# Side-chain substitutions in a nanobody directed at UPF0102 protein E6H00_06215

A site built from small hydrophobic side chains interspersed with charged ones poses a chemical problem: a binder must cover the nonpolar surface without stranding polar groups away from water. The target here, UPF0102 protein E6H00_06215 from the Terrabacteria group, presents such a site across a helix, a loop and a strand. All structures and outcomes below come from computational prediction of the interface, not from measurement.

Target sequence: MPPGPARGAVGRHTSGHPASEGAPARRQRLGRLGEEAAVAVLRSRGYRILERNVRLRRGEVDVIAEEHGNLVFVEVKARRSEVYGTPAEAVGPRKQRALAALAAAYCSRRGLGERACRFDVVEVRLDRGGRPIRVDVLRDAFRP

Starting nanobody (VHH): EVQLVESGGGLVQAGGSLRLSCVASGITFSLSATAWYRQPPGNERDWVATIFLDLTYYADSVKGRFTVSRDNAKNTLYLQMNSLEPEDTATYYCWDHDNDIWGQGTLVTVSS

Numbering is sequential along each chain, not by an antibody scheme. Target residues are labelled as such, and all others belong to the binder. Each trial is compared with the parent sequence, the best design up to that point.

At the start, F52 and Y57 in CDR2 cover target P132, and Y57 also hydrogen-bonds to its backbone. Framework W47 meets target R131, A33 and H97 flank target I133, and L53 faces the target helix.

## CDR3 at the strand and CDR2 at the helix

Trial 1 combines H97K and D98Q in CDR3, where H97 rests on target I133 and D98 grazes target R134. Introducing the pair gives a large decline in predicted binding. No reliable complex emerges, so the parent sequence stays.

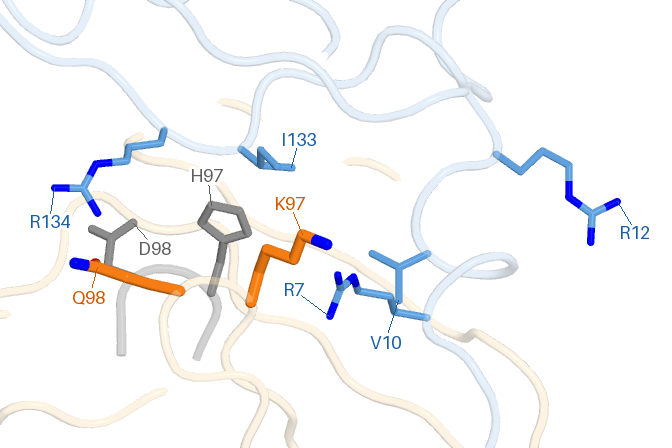
H97K and D98Q near target R7, I133 and R134, with old side chains in gray, new ones in orange and target residues in blue. Each close-up shows one of several predicted models, with close polar atoms joined by dashes; the text counts only contacts that most of the models share.

Trial 2 makes H97K alone, again replacing the ring against target I133. The predicted binding outlook is strongly negative. The model cannot place the binder with confidence, so lysine suffices to disrupt this parent, perhaps because a flexible, charged chain covers isoleucine poorly in this setting.

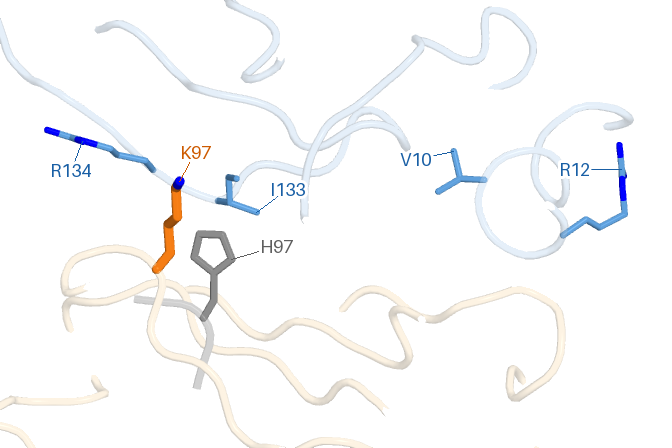
H97K with target V10, R12, I133 and R134.

Trial 3 pairs L53V with D98Q. L53 lies against target A37 and V41, while D98 is marginal to target R134. With both present, predicted binding appears enhanced, and the variant becomes the parent sequence.

The binder repositions. V53 and L55 meet target A40, and F52 gains target V41 while leaving target I133 and R134. Y57 loses its hydrogen bond, and H97 gains one to the backbone of target I133. Q98 has no lasting contact. The shorter valine may let CDR2 settle against the helix, although neither substitution is tested alone.

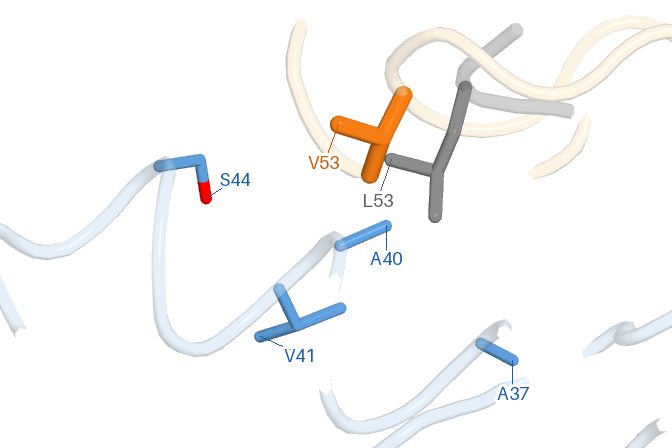
L53V with target A37, A40, V41 and S44.

Trial 4 introduces H97K and N99H. H97 now both covers and hydrogen-bonds to target I133, whereas N99 has no consistent partner. The result is a steep fall in predicted binding, and the pair is dropped. No dependable arrangement is found, which is consistent with trial 2 but leaves the effect of N99H unknown.

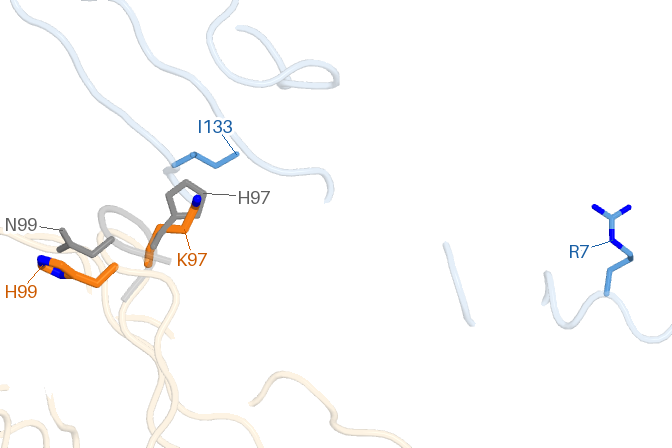
H97K and N99H with target R7 and I133.

## CDR2 between the helix and the loop

Trial 5 makes F52L, replacing a ring that spans target A37, V41, P132 and V135. The computed outlook for binding is negative, and F52 is retained. The binder moves, L52 keeps only target P132, and H97 picks up target R134. In this parent, the smaller side chain apparently cannot bridge helix and loop.

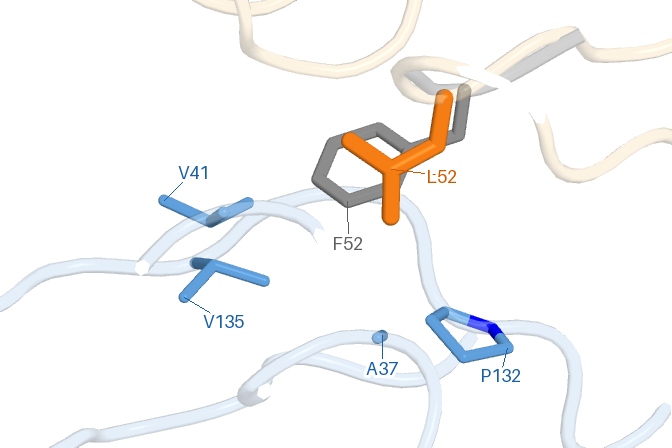
F52L with target A37, V41, P132 and V135.

Trial 6 combines L55F, Y57E and Y58P. L55 touches target E36 and A40, Y57 lies on target R131 and P132, and Y58 has no regular contact. In their presence, predicted binding appears greatly diminished. With no trustworthy complex, the parent sequence stands. Loss of the ring at 57 or backbone restriction by proline could each contribute.

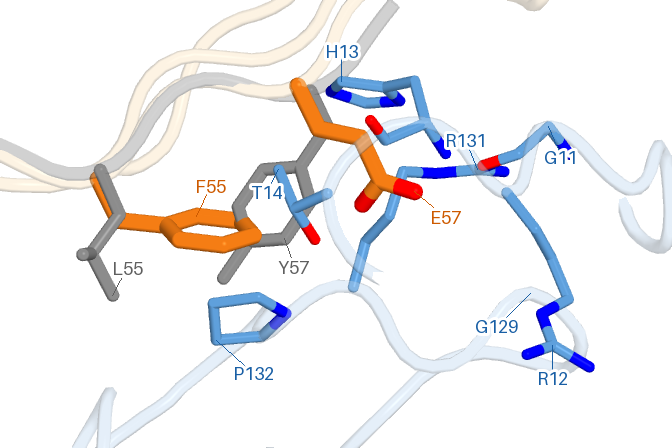
L55F and Y57E near target G129, R131 and P132, with the variant laid onto the parent's pose.

Trial 7 makes D54G, T56I and Y58F in CDR2. Of these residues, only D54 reaches the target, brushing target A40. Together they bring a large predicted decline and are discarded. The binder has no well-defined placement, and the few original contacts do not explain why. A change in CDR2 conformation is one possibility.

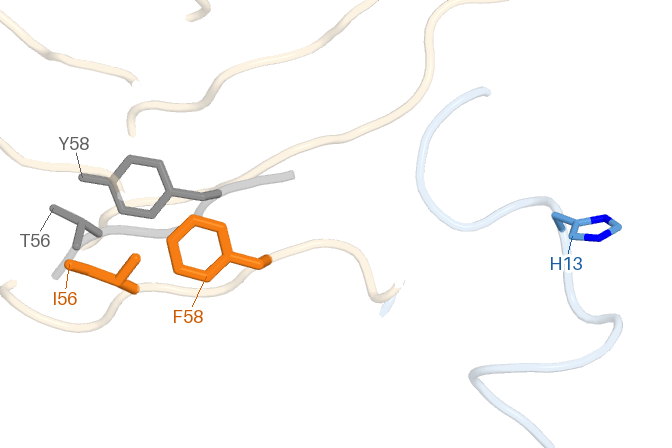
Y58F and T56I with target H13.

Trial 8 introduces Y57K and Y58D, replacing the tyrosine on target R131 and P132 and its noncontacting neighbor. The modelled outlook is strongly negative, and both tyrosines stay. No credible complex forms. Lysine plausibly suits this spot poorly, since it lacks a flat face and brings positive charge toward an arginine.

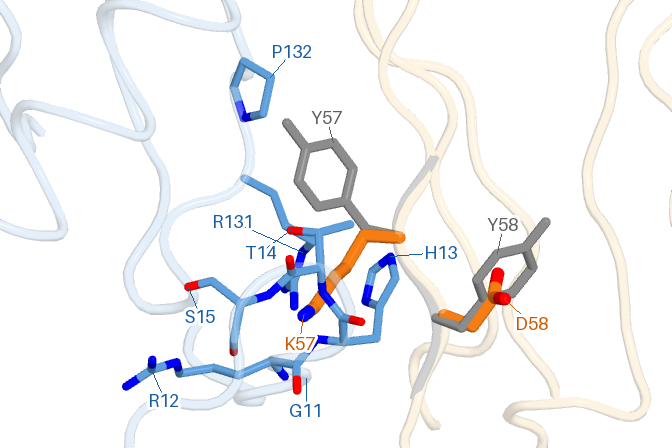
Y57K and Y58D near target R131 and P132, with the variant laid onto the parent's pose.

Trial 9 combines F52I and L55N with D100Q in CDR3. F52 bridges target A37, V41, P132 and V135, L55 meets target E36 and A40, and D100 skims target R7. With these substitutions, predicted binding appears far weaker, so none is kept. The binding geometry is unresolved. Reduced nonpolar coverage of the helix is a possible cause.

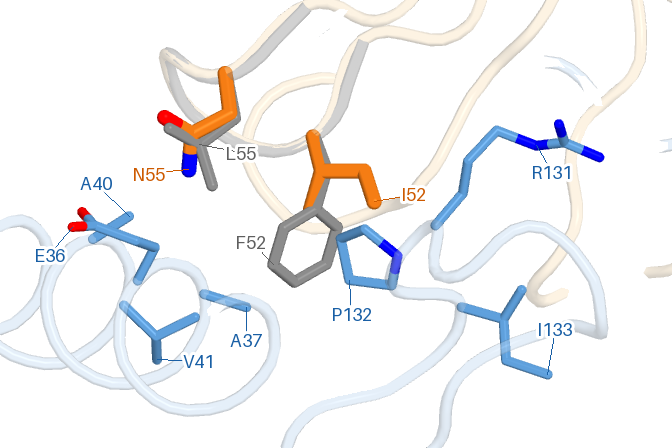
F52I and L55N near target E36, A37, A40, V41 and P132, with the variant laid onto the parent's pose.

## CDR1 and CDR3 around the central patch

Trial 10 makes L31D, W95S and H97K. L31 in CDR1 lightly touches target S44 and R45, W95 in CDR3 rests on target P5, and H97 covers and hydrogen-bonds to target I133. Introducing all three gives a large improvement in predicted binding, and this becomes the parent sequence.

The binder shifts, yet D31 and S95 make no persistent contact and K97 only grazes target I133, so the contacts do not explain the gain. Removing the bulky tryptophan or placing an acid near target R45 may permit a better fit. The earlier H97K results evidently depend on the surrounding sequence.

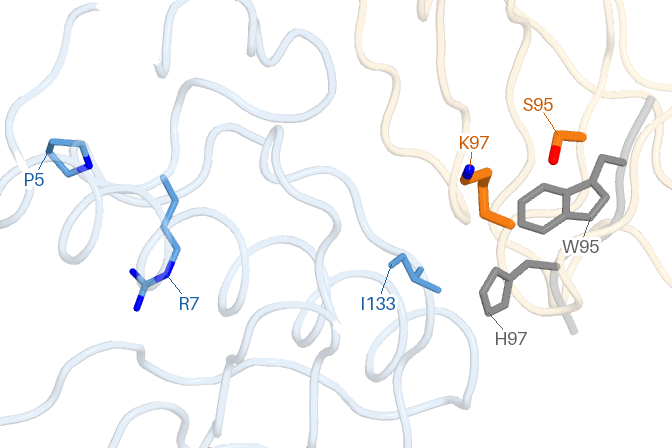
H97K and W95S with target P5, R7 and I133.

## The loop and helix faces of CDR2

Trial 11 pairs Y57R with Y58L. Y57 still lies on target R131 and P132, and Y58 remains unengaged. The predicted binding outlook is strongly negative, and the parent sequence is unchanged. In a displaced complex, R57 hydrogen-bonds to the backbone of target G129 and G130, while L58 finds no partner. These polar bonds seem a poor exchange for the ring's broad contact.

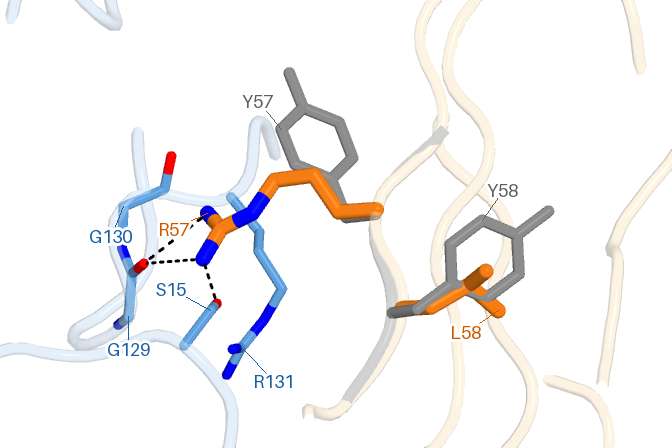
Y57R and Y58L with target S15, G129, G130 and R131, with the parent laid onto the new pose.

Trial 12 makes V53L and L55F. V53 touches target A40 and V41, and L55 touches target A40. In the presence of the pair, computed binding appears greatly diminished, and it is set aside.

L53 keeps only target V41, and F55 moves to target E36 and A37. F52 leaves target A37 and V41 for target I133 and R134, and Y57 regains its hydrogen bond to the backbone of target P132. This resembles the starting arrangement, suggesting that added bulk pushes CDR2 off its seat at target A40.

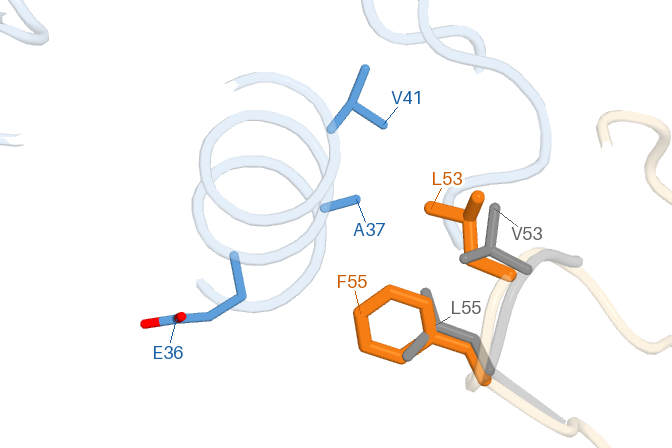
L55F and V53L with target E36, A37 and V41, with the parent laid onto the new pose.

## The strand edge and the hydrophobic center

Trial 13 combines Y58D and Q98E. Y58 has no stable contact, and Q98 lightly touches target I133 and R134. Introducing them produces essentially no shift in predicted binding, so the parent sequence stays.

The binder adjusts, and E98 lies against target R134 and forms a salt bridge with it. D58 remains unengaged, while binder R45 and W102 reach target A6 and P5, respectively. The ion pair may only repay the cost of removing water from its charges, or Y58D may offset it.

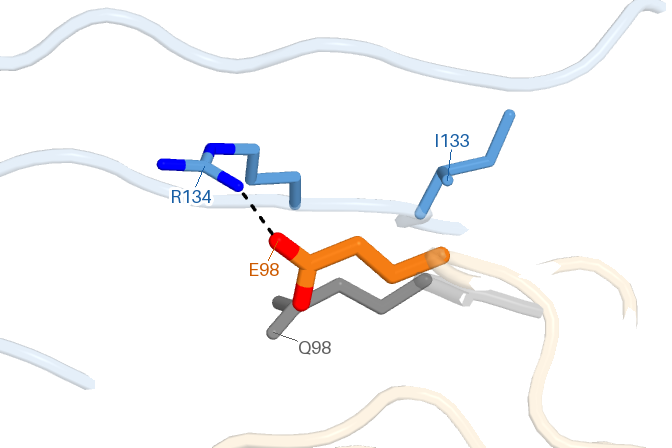
Q98E with target I133 and R134, with the parent laid onto the new pose.

Trial 14 makes A33L, F52T and Y57L. A33 in CDR1 sits against target I133, F52 spans target A37, V41, P132 and V135, and Y57 covers target R131 and P132. The predicted outlook is strongly negative, and all three are rejected. No convincing complex is obtained. Crowding at 33 and loss of both rings are plausible but inseparable causes.

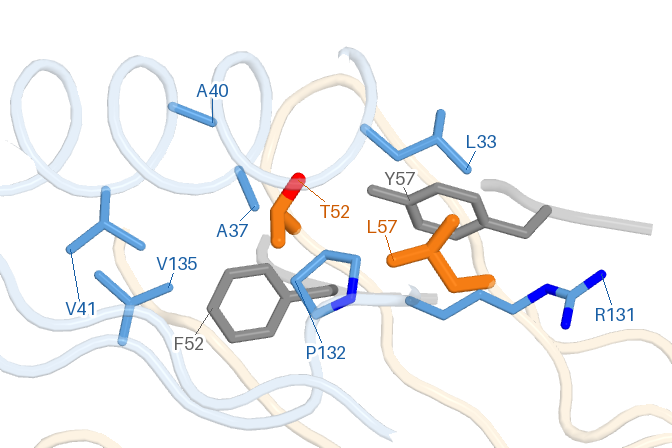
F52T and Y57L near target A37, V41, R131, P132 and V135.

Trial 15 tests V53G alone, removing the side chain on target A40 and V41. With glycine present, predicted binding appears far weaker, and valine is retained. The model no longer settles on a reliable complex. Glycine probably leaves the helix uncovered and loosens CDR2.

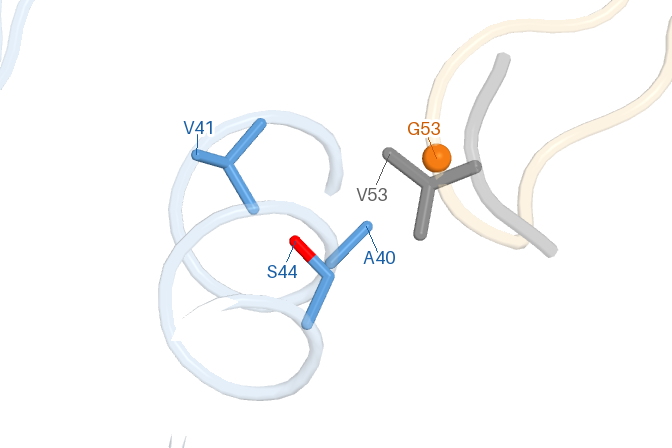
V53G with target A40, V41 and S44.

Trial 16 returns to F52L in the current parent, where the ring contacts target A37, V41, P132 and V135. Introducing it gives an improvement in predicted binding, and it is carried forward.

L52 gives up target V135 but holds target A37, V41 and P132. D31 gains a hydrogen bond to target S44, V53 also reaches that serine, and the Q98 backbone hydrogen-bonds to target R134. Unlike in trial 5, leucine keeps the helix contacts. The trial 10 substitutions presumably seat the binder so that a smaller side chain allows a closer approach.

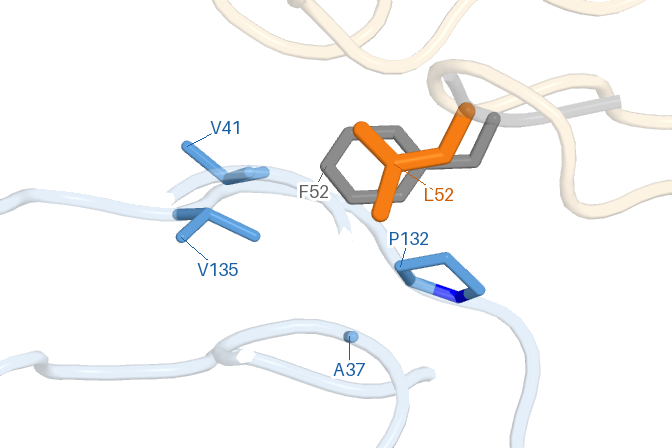
F52L with target A37, V41, P132 and V135.

## The assembled interface

The best design overall is that of trial 16, carrying L31D, F52L, L53V, W95S, H97K and D98Q. Its predicted binding is far better than that of the start, and its interface is modelled with confidence.

Final sequence: EVQLVESGGGLVQAGGSLRLSCVASGITFSDSATAWYRQPPGNERDWVATILVDLTYYADSVKGRFTVSRDNAKNTLYLQMNSLEPEDTATYYCSDKQNDIWGQGTLVTVSS

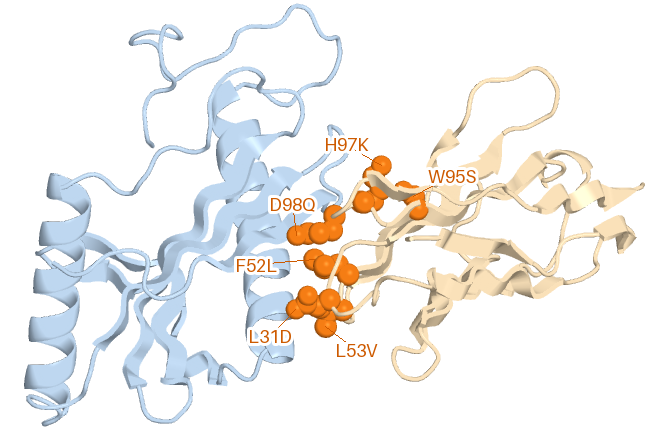
The final complex, with the target in pale blue, the binder in pale orange and the side chains that differ from the start as orange spheres.

The predictions favor compact hydrophobic side chains against the target helix. V53 and L55 cover target A40, and L52 bridges target A37 and V41 to target P132, although leucine outperforms phenylalanine only in the later background. At the loop, aromatic W47 and Y57 lie on target R131, with Y57 extending over target P132. Small A33 and the chain of K97 flank target I133.

Polar groups complete the edges of the modelled interface. D31 hydrogen-bonds to target S44 and forms a salt bridge with target R45. Q98 pairs backbone to backbone with target I133 and also hydrogen-bonds to target R134, D136 and the backbone of target V135.

The predictions disfavor glycine at 53, enlarging 53 and 55 together, and every tested variant that replaces Y57, though each of those carries other substitutions. They give no reason to count an added salt bridge as a gain by itself. They favor K97 only in the company of D31 and S95, so these three are best kept together.